User: The target is a DUF6998 domain-containing protein from the Parcubacteria group.

Target sequence: MKLARKSTQSLMTAYSDILKELRRRKVVRTSNSPTGDYAELLACKKFHLKSAPPSTKSYDAKDKRGNKYQIKSRRLTVENKTQLLGVIRGLGKADFKFLIVVIFNEDYSVRYYYKMPKKVIKQYAKFSKHQNGHILNMRGQVKNDPRASIYKVNNKL

Starting minibinder: QNEFEEMRRILREELAALRAQLAAEESSSSSSSSAKASSTEAEIELLELMLSFVDDEIADGEVDEEYAQQFWNELQSEYRDFEENQ

Predicted complex (target, then binder):
């Protein structure tokens, strides 16, 4: 079967199945997964953003008005359903305006998008001196804040 | 009964012990005690962070024993990473 004829979503779902089988066989123990890159692609498409150059450290994407975004993601698996996001660095001095969070199901279908202004992150995220940055738990009260807009993906079905 | 409330109890007990240890180290003027105090402060900060995340899960109100174990495993993994980078 030719991969070029498969939708991107279909390919990501198959990739998830391949990873699961490789882990069951104990061939793969650590994951250099494309989760972040795919989340960035999806978020840029959905929110009409342009990805930053690869060497850019302070933001991941911009909209047409020049507002800067960081994009974080979490894939929920049978083995790990926690939603602690990767470290957000430079929150006090960073020039980004919004955070987008992409929550994936195990098969890489999108479960939720969140979009929130930086001030919401400052209220709920917790500083880690060890990691020199802020950590946001999407299971925390931030998910109930009306300024953290949620976009459910499967509603049209 | 709630697994997250048990985690909170464990972390609070460890924090109390570390805070007492820090007080003892800070009352000494040796360079060895000063270095130990810095390490103790860093450990306290990590456990306070872990405790604050446990509080988030308690506030969510849903208890799933399998999820709670996954969450505890993630916190313990962060603690091991901290120890390896001391």
């Amino acid at each position: 079967m030719k991969l070029a004829r498969k939708s991107t979503q279909s390919l990501m779902t198959a990739y998830s199945d391949i990873l699961k089988e490789l882990r069951r066989r104990k061939v793969v123990r650590t994951s250099n997964s494309p989760t972040g890159d795919y989340a960035e692609l999806l978020a840029c498409k959905k929110f009409h953003l342009k990805s930053a150059p690869p060497s850019t450290k302070s933001y991941d994407a911009k909209d047409k008005r020049g507002n800067k975004y960081q994009i974080k993601s979490r894939r929920l698996t049978v083995e790990n359903k926690t939603q602690l996001l990767g470290v957000i660095r430079g929150l006090g001095k960073a020039d980004f305006k919004f955070l987008i969070v992409v929550i994936f199901n195990e098969d890489y279908s999108v479960r939720y998008y969140y979009k929130m202004p930086k001030k919401v992150i400052k209220q709920y995220a917790k500083f880690s001196k060890h990691q020199n940055g802020h950590i946001l738990n999407m299971r925390g009260q931030v998910k109930n804040d009306p300024r953290a807009s949620i976009y459910k993906v499967n509603n049209k079905l | 009964q709630n697994e997250f409330e048990e985690m909170r109890r464990i972390l609070r007990e460890e924090l109390a012990a570390l805070r007492a240890q820090l007080a003892a180290e800070e009352s000494s003027s040796s360079s060895s005690s000063s270095a130990k105090a810095s390490s103790t402060e860093a450990e306290i900060e990590l456990l306070e962070l872990m405790l604050s995340f446990v509080d988030d899960e308690i506030a969510d109100g849903e208890v799933d024993e399998e999820y709670a174990q996954q969450f505890w495993n993630e916190l313990q993994s962060e603690y091991r990473d901290f120890e390896e980078n001391q």

Reply: All structures and binding effects discussed here are computed, and none is measured.

User: What does E57->Q/Q70->T do? Binder E57 hydrogen-bonds to target N137 and forms a salt bridge with R139, while binder Q70 hydrogen-bonds to the target backbone at V78, E79 and K81.

Reply: Predicted affinity decreases sharply, and the variant cannot be placed reliably on the target. Glutamine lacks the charge and threonine probably lacks the reach, so either edit could be responsible.

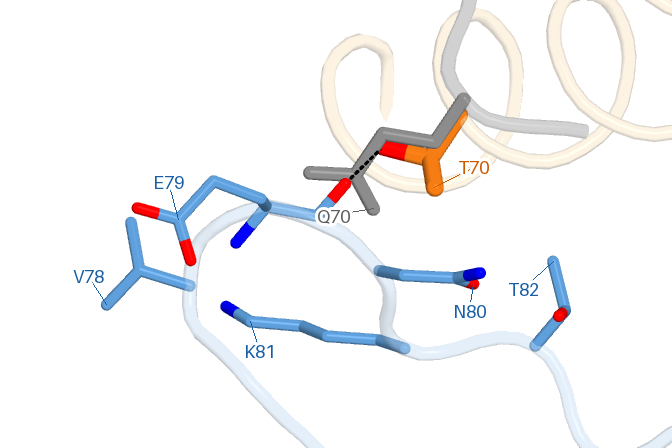
Q70->T beside target V78 through T82, with the old side chain gray, the new one orange and target residues blue. Only one of the repeated predictions is pictured each time, with dashes for its possible hydrogen bonds; the text follows the consensus of the predictions, so the two can differ.

User: What about E57->D/F82->L, where binder F82 rests against target H130?

Reply: It is predicted to bind far worse. D57 keeps the hydrogen bond and salt bridge, and L82 meets target H130 and Q131. Elsewhere, binder D56 loses target K126 and binder E78 loses target Q131, so the shorter acid may shift the fit.

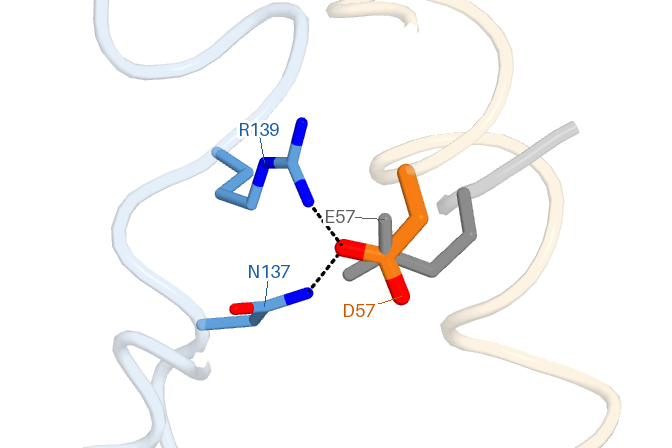
E57->D with target N137 and R139.

User: And E45->R/L49->P? Binder E45 grazes target K129, and L49 lies against target K126 and S128.

Reply: The pair is computed to be highly unfavorable. R45 sits against the like-charged target K129, and P49 only brushes the target. Proline probably also distorts the binder's second helix.

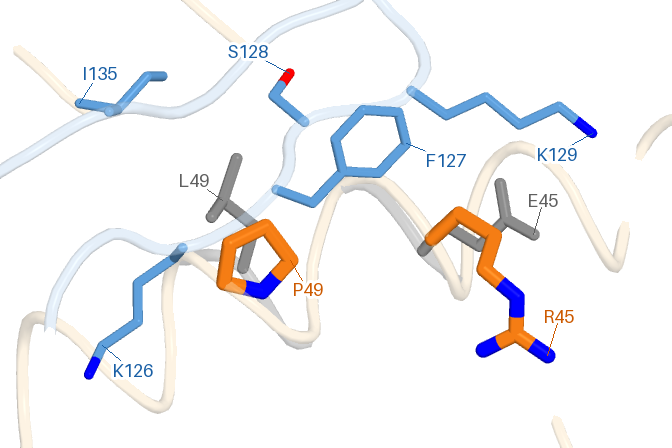
L49->P/E45->R beside target K126 through K129 and I135.

User: How does D60->V/F82->W fare? Binder D60 forms salt bridges with target R139 and K143, and F82 touches target H130.

Reply: Predicted affinity increases, making this the running best. V60 packs against target R139, and W82 stays on target H130. Nonpolar contact may outweigh the lost salt bridges, though neither edit is isolated.

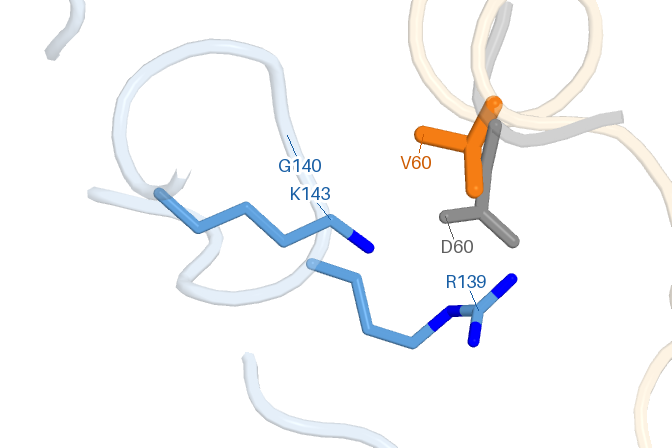
D60->V with target R139, G140 and K143.

User: What of S28->A/D56->Q? Binder S28 is in a loop with no lasting target contact, and D56 pairs with target K126.

Reply: Predicted binding is essentially unchanged, so the running best stands. A28 makes no lasting contact either, and Q56 only skims target Y124, K126 and N137. The salt bridge appears dispensable here.

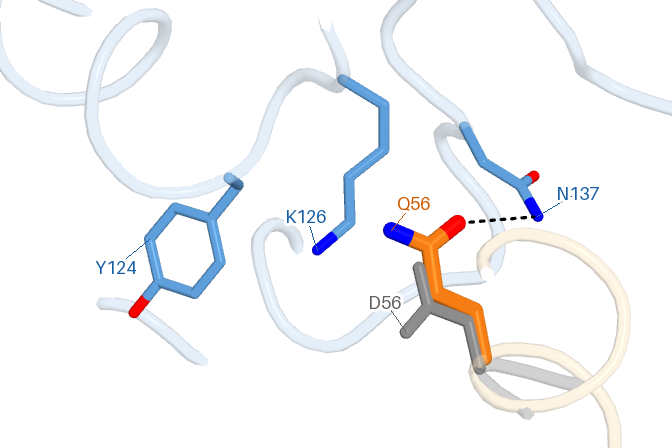
D56->Q with target Y124, K126 and N137.

User: Consider E45->Q/Y67->F/W82->F. In the running best, binder E45 pairs with target K129 and W82 touches target H130. Binder Y67 lies on target K81, T82 and R139, hydrogen-bonding to the arginine.

Reply: It is about equal by the score and is not kept. The salt bridge and hydrogen bond disappear, but both phenylalanines preserve the packing, which seems to matter more. This hints that V60 supplies the earlier gain.

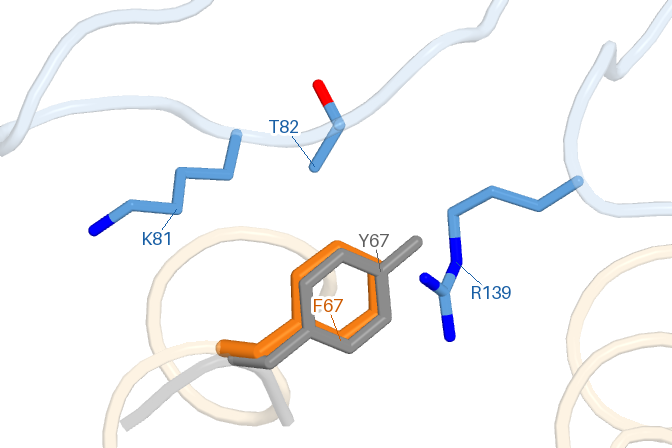
Y67->F with target K81, T82 and R139.

User: What happens with E57->D/E78->D? Binder E57 holds target N137 and R139, and E78 hydrogen-bonds to target Q131.

Reply: These edits are predicted to impair binding severely. D57 keeps only its salt bridge to target R139, and D78 has no stable partner. Both acids may be too short.

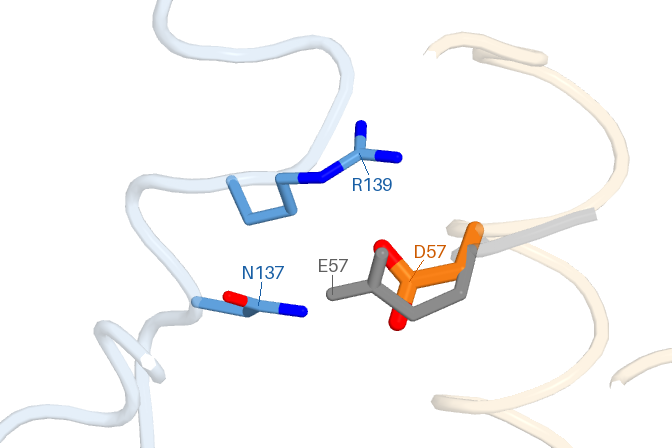
E57->D with target N137 and R139.

User: And E45->Q/Y67->F/L75->W? Binder E45 pairs with target K129, Y67 lies on target K81, T82 and R139, and L75 has no regular target contact.

Reply: This variant is inferior by the score. W75 reaches target L84, while binder F71 loses contact with it. The other two edits appear together in a neutral variant, so crowding by W75 is the likeliest cause.

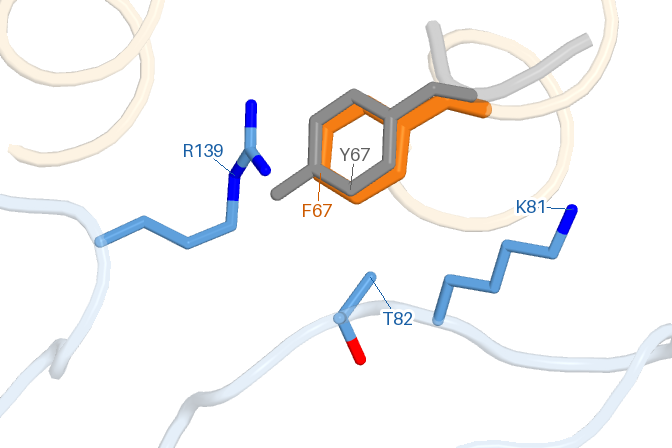
Y67->F with target K81, T82 and R139.

User: What about E57->K/E66->I/D81->T? Besides E57's bonds to target N137 and R139, binder E66 grazes target V78, and D81 grazes target H130.

Reply: Binding is predicted to be far worse, with no dependable bound arrangement. A lysine facing target R139 plausibly turns attraction into repulsion, although the other edits may contribute.

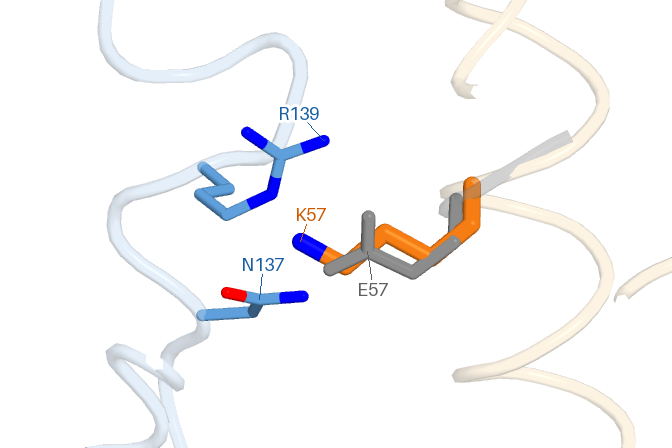
E57->K, overlaid on the earlier design's pose, with target N137 and R139.

User: How about Y67->E/E78->S/N85->Q? Binder Y67 covers target K81, T82 and R139, E78 bonds to target Q131, and N85 brushes target H130.

Reply: Predicted affinity decreases greatly. E67 touches only target K81 and S78 loses contact, although Q85 gains a hydrogen bond to target H130. Since phenylalanine is tolerated at 67, losing the ring is a likely cost.

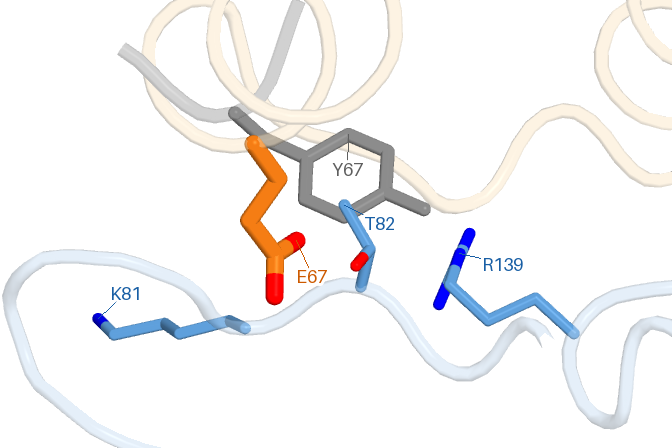
Y67->E with target K81, T82 and R139.

User: What does E45->Q/E74->I do? Binder E45 pairs with target K129. Binder E74 forms a salt bridge with the target's R74, hydrogen-bonds to its N80 and touches its L84.

Reply: The computed effect is negligible, and the running best stays. Q45 and I74 make only glancing contacts, suggesting that neither acid is essential.

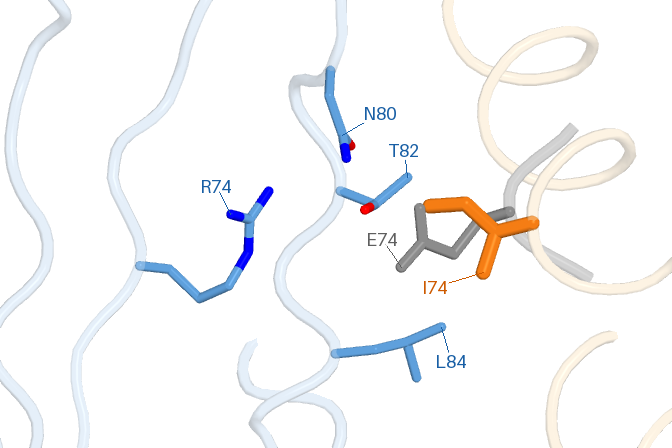
Binder E74->I with target R74, N80, T82 and L84.

User: And E45->N/E57->V/V60->I? Binder E45 pairs with target K129, E57 bonds to target N137 and R139, and V60 leans on that arginine.

Reply: The combination is computed to be very unfavorable, and its placement is uncertain. Valine can make neither of E57's polar bonds, a plausible cause that this variant does not isolate.

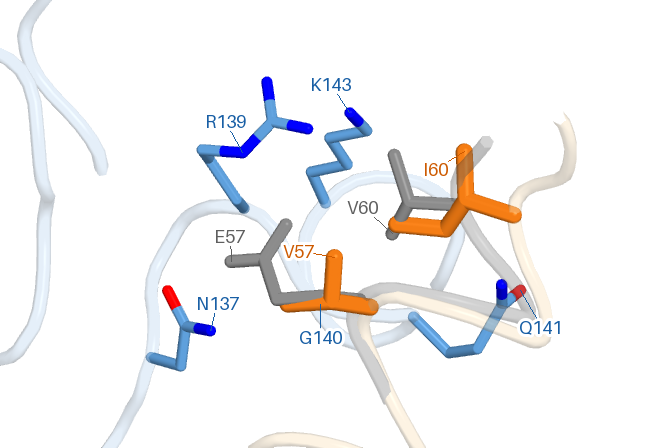
V60->I/E57->V, overlaid on the earlier design's pose, near target N137, R139 and K143.

User: What of L49->T/D56->G/E78->I? Binder L49 rests on target K126 and S128, D56 pairs with that lysine, and E78 bonds to target Q131.

Reply: It is far inferior by the score. T49 and I78 hardly reach the target, and G56 has no steady contact. Lost leucine packing and a helix loosened by glycine could both contribute.

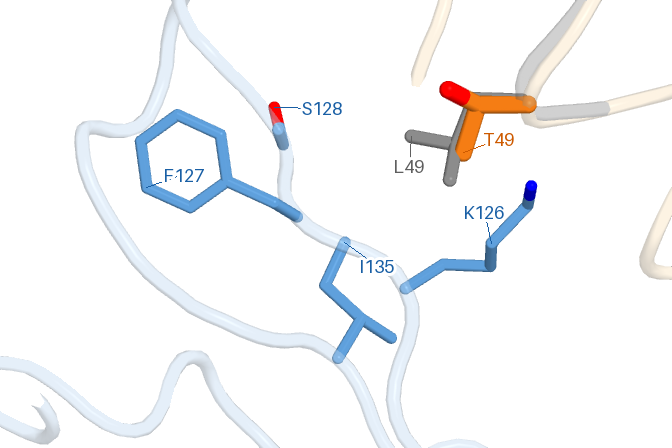
L49->T with target K126, F127, S128 and I135.

User: How does E74->K/E78->Y/N85->S fare? Binder E74 contacts target R74, N80 and L84, E78 bonds to target Q131, and N85 brushes target H130.

Reply: It is predicted to improve binding and becomes the running best. K74 keeps only the packing on target L84, Y78 settles against target I135, and S85 still just grazes target H130. The ring's new hydrophobic contact may explain the gain, but the edits share the credit.

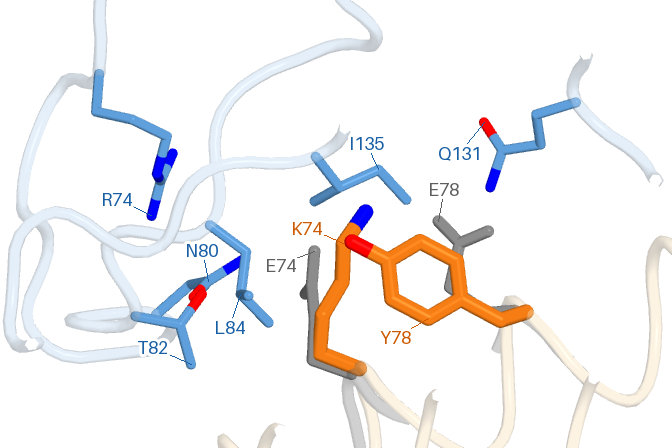
Binder E74->K/E78->Y with target R74, N80, L84, Q131 and I135.

User: What about E3->L/D64->E/D81->S? Binder E3 and D64 have no persistent target contacts, and D81 skims target H130.

Reply: Predicted affinity holds about level, so the edits are not kept. L3 and E64 still lack partners, while S81 hydrogen-bonds to target H130. Binder E62 gains a salt bridge to target R139 as binder V60 loses contact with it, so the changes may cancel.

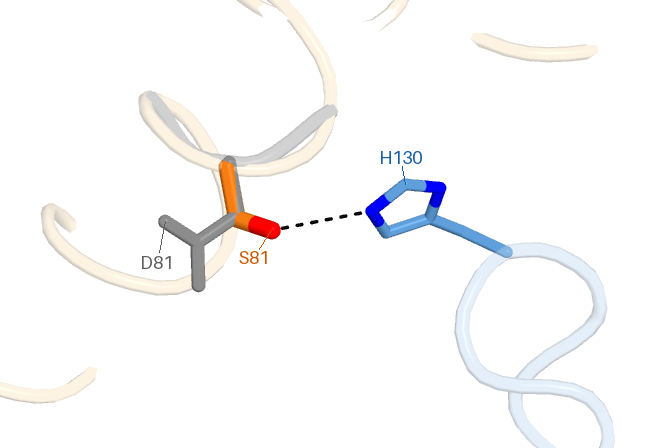
D81->S with target H130.

User: And E45->H/L49->Q? Binder E45 pairs with target K129, and L49 packs against target K126 and S128.

Reply: The variant is predicted to bind much worse, and no trustworthy complex emerges. Position 45 tolerates losing its charge in other variants, so replacing leucine with a polar side chain is the stronger suspect.

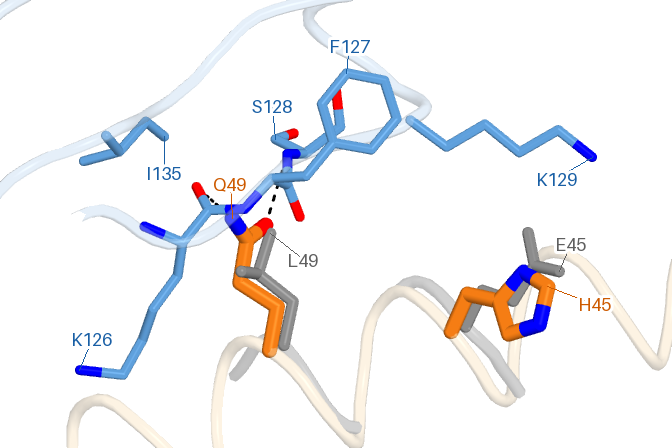
L49->Q/E45->H beside target K126 through K129 and I135.

User: Which design is best overall?

Reply: The one carrying D60->V/E74->K/E78->Y/F82->W/N85->S is predicted to bind far better than the start, with a confidently modelled interface.

Final sequence: QNEFEEMRRILREELAALRAQLAAEESSSSSSSSAKASSTEAEIELLELMLSFVDDEIAVGEVDEEYAQQFWNKLQSYYRDWEESQ

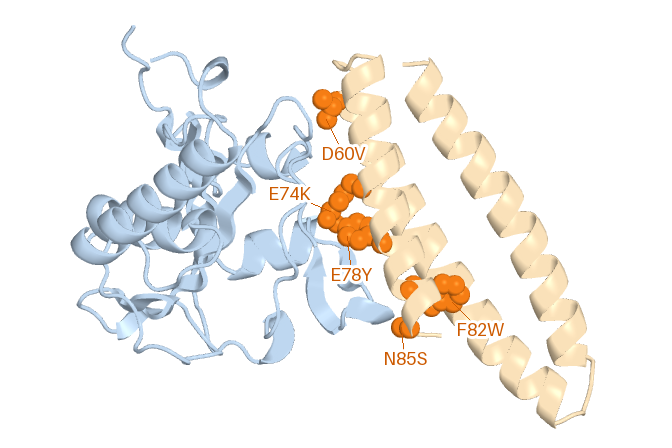
The final complex, with the target pale blue, the binder pale orange and side chains that differ from the start as orange spheres.

User: What does this target want from a binder?

Reply: The predictions favor glutamate at binder 57, facing target N137 and R139, and leucine at 49, against target K126 and S128. Every variant replacing either is predicted to bind far worse, though always with other edits present. Binder Q70 likewise seems worth keeping for its bonds to the backbone of the target's V78 to K81 loop.

They also favor nonpolar packing: an aromatic ring at binder 67 over target K81, T82 and R139, valine at 60 on target R139, tyrosine at 78 on target I135, and tryptophan or phenylalanine at 82 on target H130. Binder F53 and F71 both lie on target L84 in the best design, but are never varied. Salt bridges from binder 45, 56, 60 and 74 look expendable.

The predictions argue against shortening, neutralizing or reversing the charge of binder E57, proline or polar residues at 49, losing the ring at 67, and tryptophan at 75.